# Designing a nanobody against an MGMT family protein

The target is an MGMT family protein from Actinomycetota.

Target sequence: MSRSTTLEQILTIVESIPAGRVTTYGSIADHVEGASARSVGHTLRTDGHEAPWWRVVNASGRPAPGVEQAARRHFSAEHTPLVEHGDGTYSVDLGAAMWQVSEGGGVDLGNRERIAATP

Starting nanobody, numbered sequentially: QVQLQESGGGSVQPGGSLTLSCAASGYSYRGPYMGWFRQAPGKENEGVAAINTINGVITYADSVKGRFTISRDNAKDTVYLRMNSLKPEDTAIYYCASFGPDSRVGPGSDYWGQGTQVTVSS

Computed backbone of the complex, before any changes:
Amino acid sequence: MSRSTTLEQILTIVESIPAGRVTTYGSIADHVEGASARSVGHTLRTDGHEAPWWRVVNASGRPAPGVEQAARRHFSAEHTPLVEHGDGTYSVDLGAAMWQVSEGGGVDLGNRERIAATP
Amino acid sequence: QVQLQESGGGSVQPGGSLTLSCAASGYSYRGPYMGWFRQAPGKENEGVAAINTINGVITYADSVKGRFTISRDNAKDTVYLRMNSLKPEDTAIYYCASFGPDSRVGPGSDYWGQGTQVTVSS
Repeated sequence: MSRSTTLEQILTIVESIPAGRVTTYGSIADHVEGASARSVGHTLRTDGHEAPWWRVVNASGRPAPGVEQAARRHFSAEHTPLVEHGDGTYSVDLGAAMWQVSEGGGVDLGNRERIAATP
Repeated sequence: QVQLQESGGGSVQPGGSLTLSCAASGYSYRGPYMGWFRQAPGKENEGVAAINTINGVITYADSVKGRFTISRDNAKDTVYLRMNSLKPEDTAIYYCASFGPDSRVGPGSDYWGQGTQVTVSS
């Protein structure tokens, strides 16, 4: 049966995460039947390039290995609270930035600039 | 890629009703929200109504609460805006949108329809 249903649910949840907030692979998996933290990570690596993938971190608040610098640029732009470590690495301050999937409800409707979608 | 096509615009007298439709195609995982924005001449593009496609939660702008109803037909990937008790200030181009909680630059940006004109005048 369709893998696209699980994949679509994962990516739609990722698209729901607001700027400046993050969630974990496990939190997403808990809300998608048949998903695990590992399969969420796989989906993001293979099909998540156009989604805000940096907003999904591990339980320690760290981005996936290999994308820490790219994720940091996004976090800086979005004012995501970070914790700096003595070895030069960082993690997201989960106490300040953790977004629960259950928080995804209504949206603040306001003014929104119409920027054409890129081809 | 998501493509959005609006229909149902037109001219009505104050107090009249219109229903707008927005058909989505190519849509699979873009934005948790589908909904309607409107722009009158000289004004910013303002949100009107949205539905969260994950859980069905609906949000309305204060200016349209009680008069407008958004609904979605998941089987046809179609969103509707039923507009009752229309006023001259509802006159605008209405745009269907597929969007997230914030605007992003680059991939995964909002998708917009071409717009449909609604004119309310006597």

Every structure and effect on binding here is a computational prediction, not a measurement.

## CDR1 and CDR3

Problem: Binder Arg30 grazes target Glu15, while Tyr33 hydrogen-bonds to the target's Gly105 backbone and packs against Gly106 and Val107. Does R30K+Y33R affect binding?

Solution: Yes, predicted binding weakens sharply, with no reliable pose. Losing the aromatic ring may matter, though neither mutation is isolated. The starting design remains the parent, our best so far.

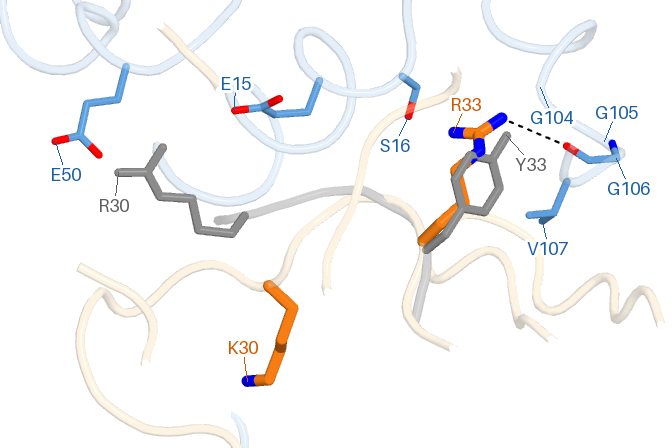
R30K+Y33R near target Glu15 and Gly104–Val107, with old side chains gray, new ones orange and target residues blue. Throughout, dashed lines are the polar contacts of just the one model drawn; some don't hold up in repeat predictions, and the text doesn't count them.

Problem: Binder Pro32 touches target Glu15 and Ser16, Phe99 touches Val107 and Arg112, and Asp102 salt-bridges Arg55. What happens with P32I+F99V+D102I?

Solution: Predicted binding drops steeply, and docking becomes uncertain. Valine offers less packing surface, and isoleucine cannot pair with arginine; either could contribute.

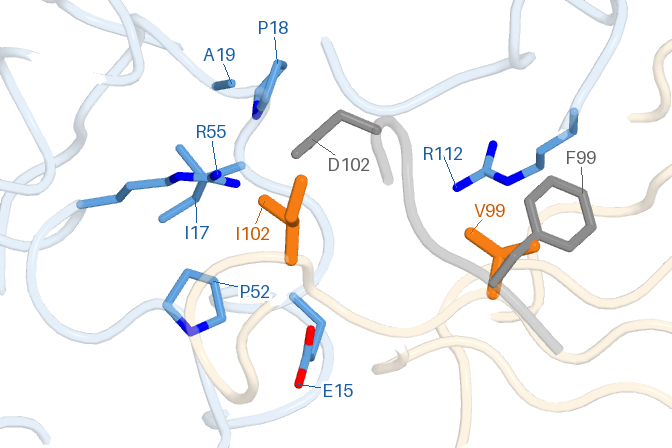
F99V+D102I overlaid on the parent's pose, near target Ala19, Arg55 and Arg112.

Problem: Binder Tyr29 rests on target Leu11, Val57 rests on Gly105, and Ser103 skims Arg112. How does Y29F+V57T+S103R fare?

Solution: About equally in the prediction, so the parent stays. Phe29 adds target Glu8, and Thr57 keeps Gly105. Arg103 hydrogen-bonds to the target's Asn111 backbone, a gain perhaps offset by repulsion from Arg112.

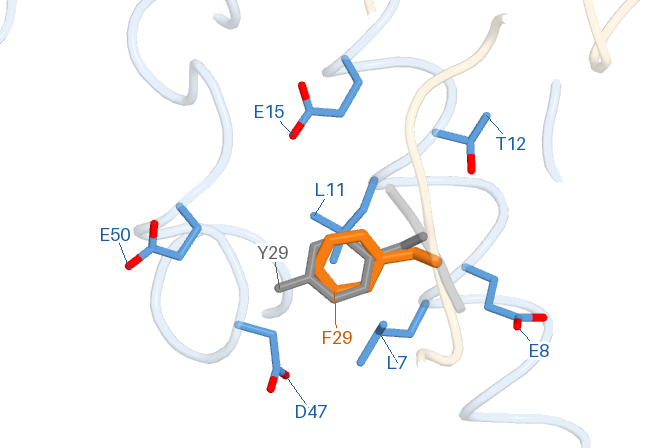
Y29F beside target Glu8 and Leu11.

Problem: Besides Tyr29 on target Leu11, binder Gly31 brushes Glu15, and Ala50 brushes Val107 and Leu109. Does Y29M+G31D+A50R make a weaker binder?

Solution: Yes, much weaker by prediction, with no dependable pose. An acid beside glutamate and a bulky charge beside hydrophobic residues are both plausible causes.

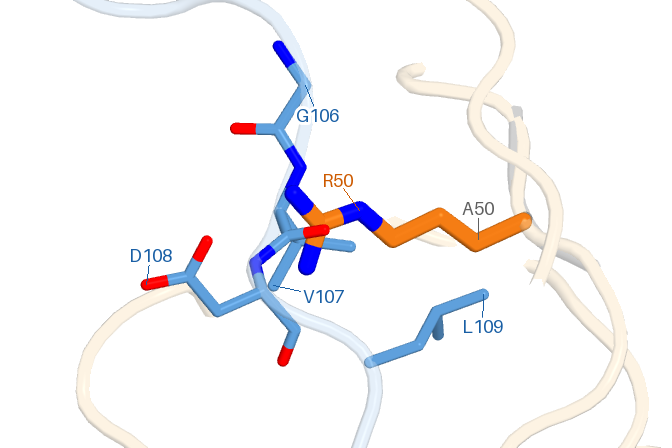
A50R overlaid on the parent's pose, near target Val107 and Leu109.

## CDR2 and its neighbouring loops

Problem: Binder Ile54 packs against the target helix at Thr12 and Ile13; Gly106 in CDR3 has no stable contact. How does I54L+G106Y change predicted affinity?

Solution: It holds steady, and the parent stays. Leu54 keeps both contacts. Tyr106 hydrogen-bonds to target Glu15, but binder Arg104 loses its salt bridge there, suggesting an even trade.

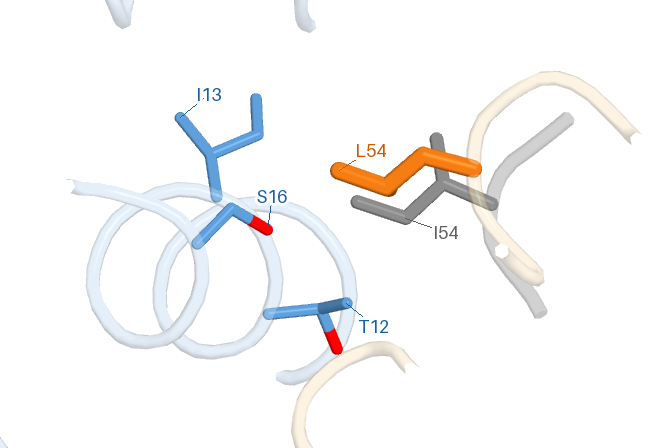
I54L beside target Thr12 and Ile13.

Problem: Binder Asn55 hydrogen-bonds to the target's Gly104 backbone, while Gly31 and Ser103 only graze Glu15 and Arg112, respectively. Does G31N+N55L+S103P affect binding?

Solution: Yes, predicted binding strengthens, and this mutant becomes the parent. The pose shifts: Leu55 meets target Ile13, His31 and Val101, Pro103 meets Asp108 and Arg112, and Tyr27 hydrogen-bonds to Thr12. Asn31 has no lasting contact. Added nonpolar packing may outweigh lost backbone hydrogen bonds, though no single mutation can be credited.

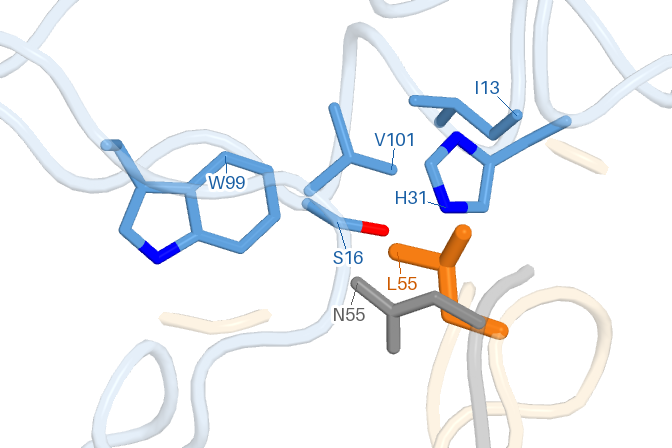
N55L near target Ile13, His31 and Val101, with the old binder overlaid on the new pose.

## The aromatic contacts

Problem: Binder Tyr29 now covers target Leu11, Thr12 and Glu15, Tyr33 touches Val107, and Tyr111 touches Ala117. What happens with Y29H+Y33R+Y111F?

Solution: Predicted binding falls greatly, leaving no trustworthy pose. Y111F is conservative, so the more polar CDR1 replacements seem likelier causes.

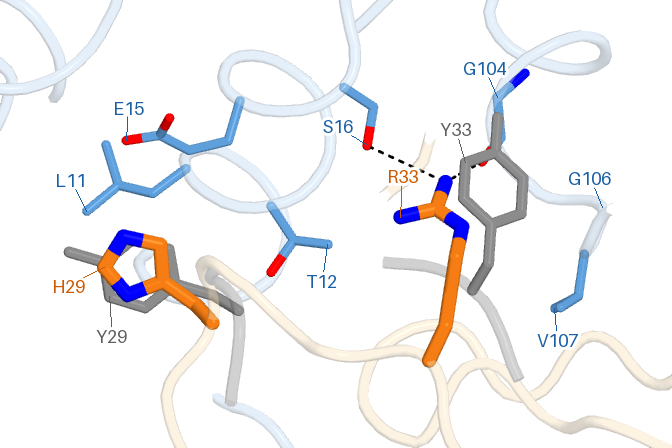
Y29H+Y33R near target Leu11, Thr12, Glu15 and Val107.

Problem: Binder Tyr29 lies along that same helix, and Phe99 contacts target Val107 and Arg112. How does Y29H+F99P fare?

Solution: Far worse in the prediction, without a settled pose. Histidine may cover the helix poorly, or proline may distort the base of CDR3.

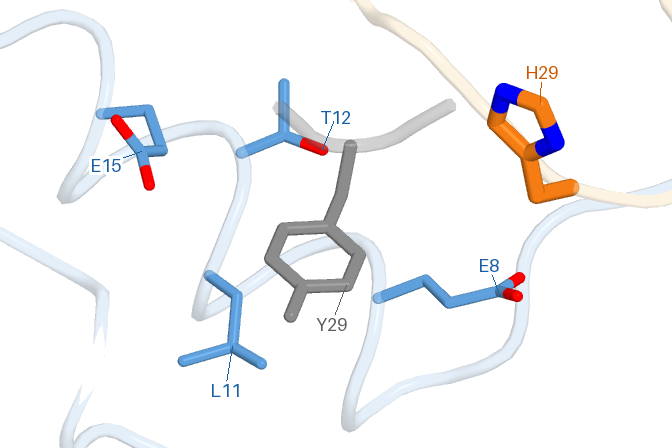
Y29H overlaid on the parent's pose, near target Leu11, Thr12 and Glu15.

Problem: Binder Tyr33 packs against target Val107, and Arg104 just reaches Asp108. Does Y33K+R104Q make a weaker binder?

Solution: Yes, predicted binding is much weaker. Lys33 keeps Val107 and hydrogen-bonds to the target's Gly106 backbone, while Gln104 skims Pro18. The pose shifts and binder Tyr27 loses its helix contacts, so the ring at 33 may help seat CDR1.

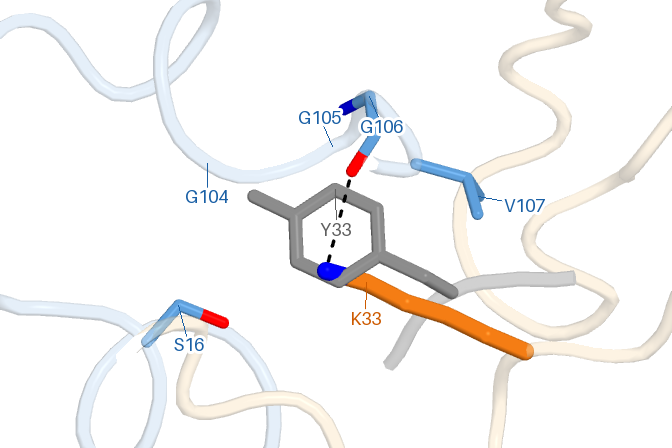
Y33K beside target Gly106 and Val107.

## The target's C-terminal stretch

Problem: Binder Ser28 has no stable contact, and Asp110 salt-bridges target Arg112. How does S28D+D110E change predicted affinity?

Solution: It hardly moves, and the parent stays. Asp28 remains unengaged and Glu110 preserves the charge pair. Binder Asp102 gains a backbone hydrogen bond to target Arg112, while Arg30 loses its bridge to Glu15.

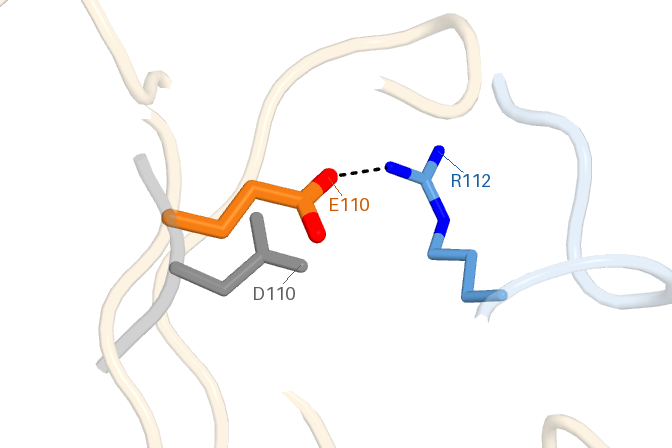
D110E beside target Arg112.

Problem: Binder Val57 touches target Ser102 and Glu103, Gly108 brushes Ala117 and Thr118, and Asp110 pairs with Arg112. Does V57H+G108S+D110Y affect binding?

Solution: Not really; the prediction is neutral and the parent stays. His57 contacts target Trp99 and hydrogen-bonds to the Val101 and Gly104 backbones, perhaps compensating for the lost salt bridge. Tyr110 touches only lightly, and Ser108 has no steady partner.

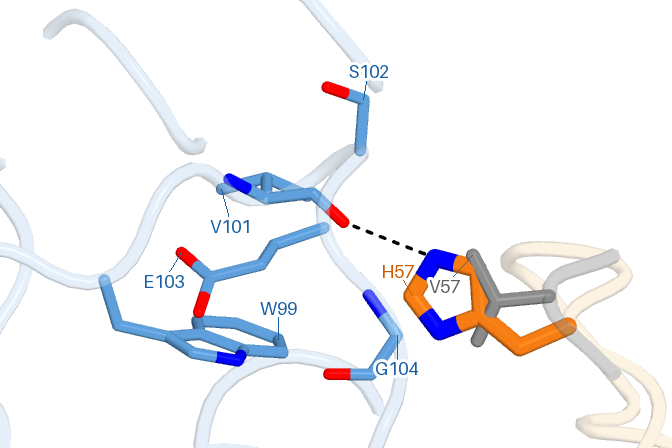
V57H among target Trp99, Val101, Ser102 and Gly104.

Problem: Binder Tyr33 and Thr59 both contact target Val107, and Thr59 also reaches Leu109. What happens with Y33Q+T59L?

Solution: Predicted binding decreases sharply. Both replacements keep those contacts, but binder Pro101 loses a backbone hydrogen bond to target Asp108, and Leu55 leaves His31. These changes hardly explain so large a drop; the missing ring is again a suspect.

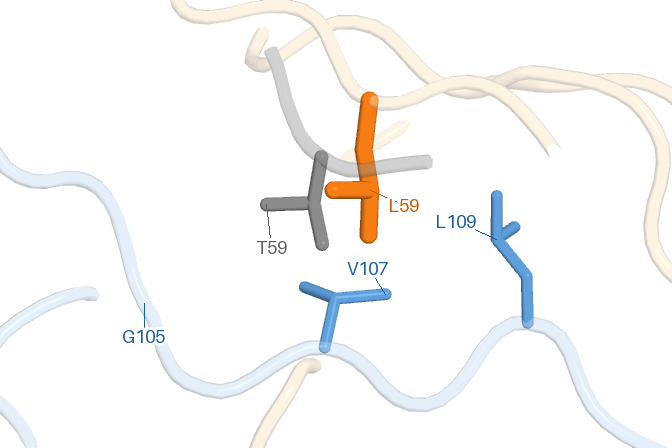
T59L beside target Val107 and Leu109.

## Across the helix and loop

Problem: Binder Ile54 sits against target Gln9, Thr12 and Ile13, and Asp110 pairs with Arg112. How does I54L+D110E fare?

Solution: Far better in the prediction, and it becomes the parent. Both positions keep their partners. Binder Tyr33 gains a hydrogen bond to the target's Ser16 backbone, and Pro101 adds contacts with Ile17 and Arg112, while a few packing contacts elsewhere disappear. Each mutation appeared earlier in a neutral mutant, so the benefit may be a subtle reseating that depends on context.

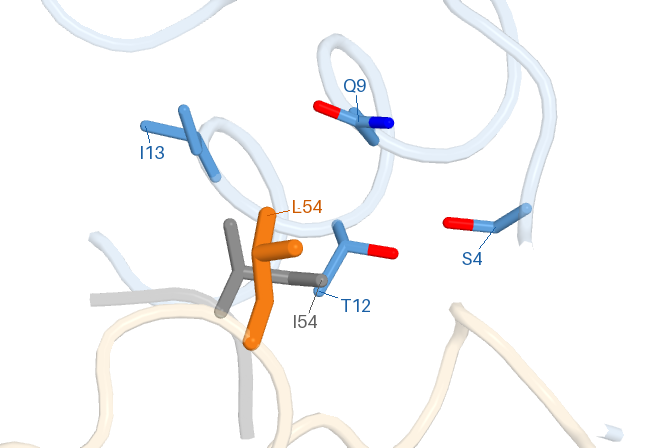
I54L beside target Gln9, Thr12 and Ile13.

Problem: Binder Phe99, Gly100 and Glu110 hold target Arg112 through packing, a backbone hydrogen bond and a salt bridge, respectively. Does F99W+G100D+E110R make a weaker binder?

Solution: Yes, far weaker as modelled, with no credible pose. Binder Arg110 would face a like charge, and the larger residues at 99 and 100 may crowd the site.

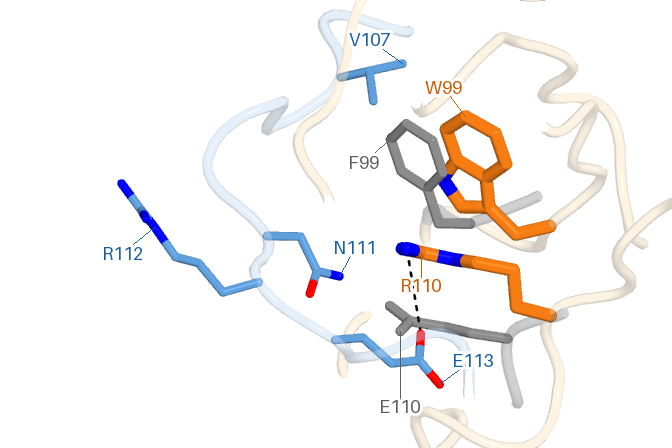
F99W+E110R near target Val107 and Arg112.

Problem: Binder Tyr33 hydrogen-bonds to the target's Ser16 and Gly104 backbones, Val57 touches Glu103 and Gly104, and Thr59 touches Val107 and Leu109. How does Y33G+V57R+T59R change predicted affinity?

Solution: It falls steeply, and no clear pose emerges. Glycine removes a link between helix and loop, and Arg59 probably suits its hydrophobic neighbours poorly.

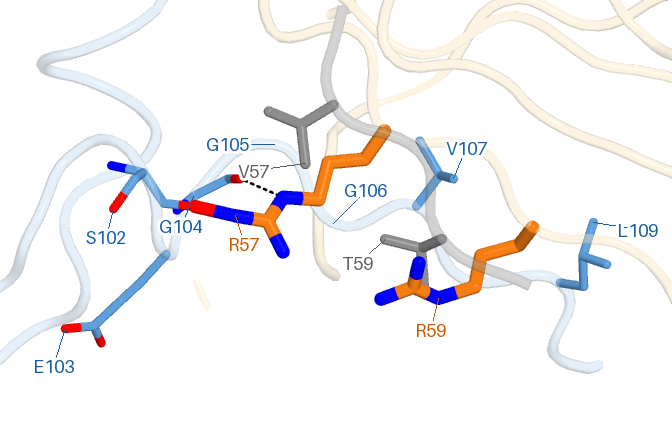
V57R+T59R near target Glu103, Gly104, Val107 and Leu109.

Problem: Binder Leu54 lies on the target helix, Asp102 bonds to target Ala19, Arg55 and Arg112, and Pro103 touches Asp108 and Arg112. Does L54Q+D102E+P103Y affect binding?

Solution: Yes, predicted binding weakens greatly. Gln54 hydrogen-bonds to target Gln9 and Tyr103 to the Glu113 backbone, but Glu102 keeps only the Arg55 bridge, and Tyr33 leaves Ser16. Charge alone seems insufficient if CDR3 loses its fit.

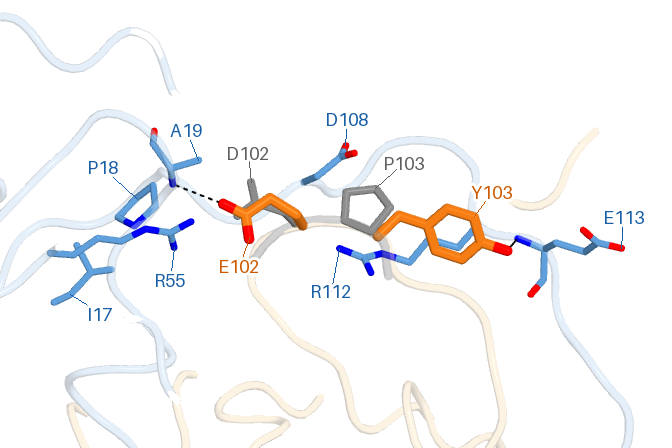
D102E+P103Y near target Ala19, Arg55, Arg112 and Glu113.

Problem: Binder Tyr29 covers target Leu11, Thr12 and Glu15, Leu55 touches Ile13 and Val101, and Pro103 touches Asp108 and Arg112. What happens with Y29H+L55N+P103A?

Solution: Predicted binding drops heavily, without a reliable pose. Nonpolar surface shrinks at all three sites, which may loosen the interface.

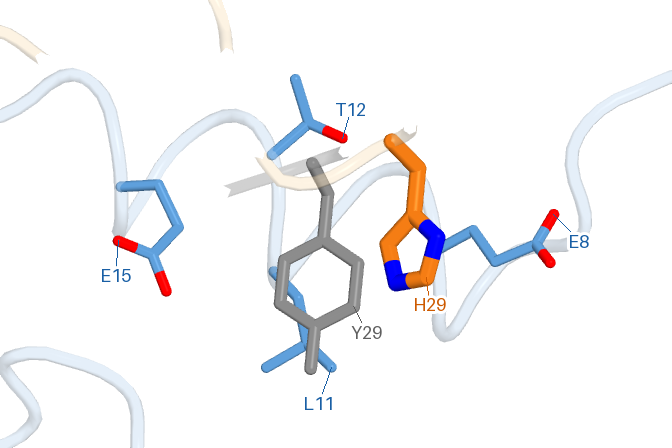
Y29H near target Leu11, Thr12 and Glu15.

## What the target asks of a binder

The best design is the I54L+D110E mutant, which also carries G31N+N55L+S103P. Its modelled interface is confident, and it is predicted to bind far better than the start.

Final sequence: QVQLQESGGGSVQPGGSLTLSCAASGYSYRNPYMGWFRQAPGKENEGVAAINTLLGVITYADSVKGRFTISRDNAKDTVYLRMNSLKPEDTAIYYCASFGPDPRVGPGSEYWGQGTQVTVSS

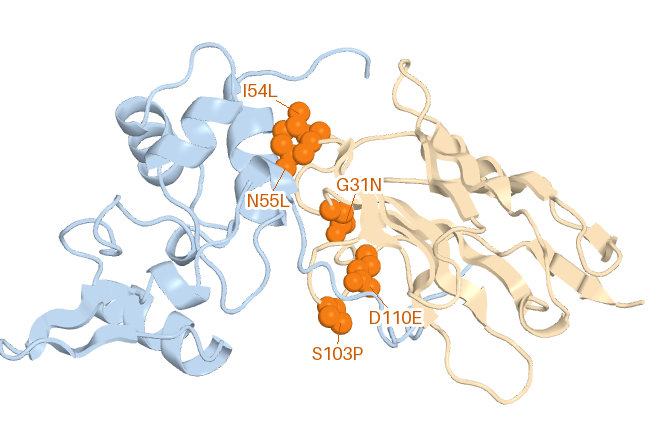
The final complex, with the target pale blue, the binder pale orange and side chains that differ from the start as orange spheres.

Along the target's Gln9–Ser16 helix, the predictions favor tyrosine or phenylalanine at binder position 29 and leucines at 54 and 55, with Tyr33 linking the helix to the loop around target Val107.

Around target Arg112, they favor binder Phe99, Gly100, Pro101, Pro103 and Glu110, supported by framework Phe37 and Trp112. Binder Asp102 supplies a short acid that reaches both target Arg55 and the Ala19 backbone. Binder position 57 is more permissive, accepting threonine or histidine in neutral mutants.

The predictions argue against replacing binder Tyr33, Phe99 or Asp102, placing histidine at 29, or putting arginine at 50, 59 or 110. Each was tested only alongside other mutations, so these warnings are inferences.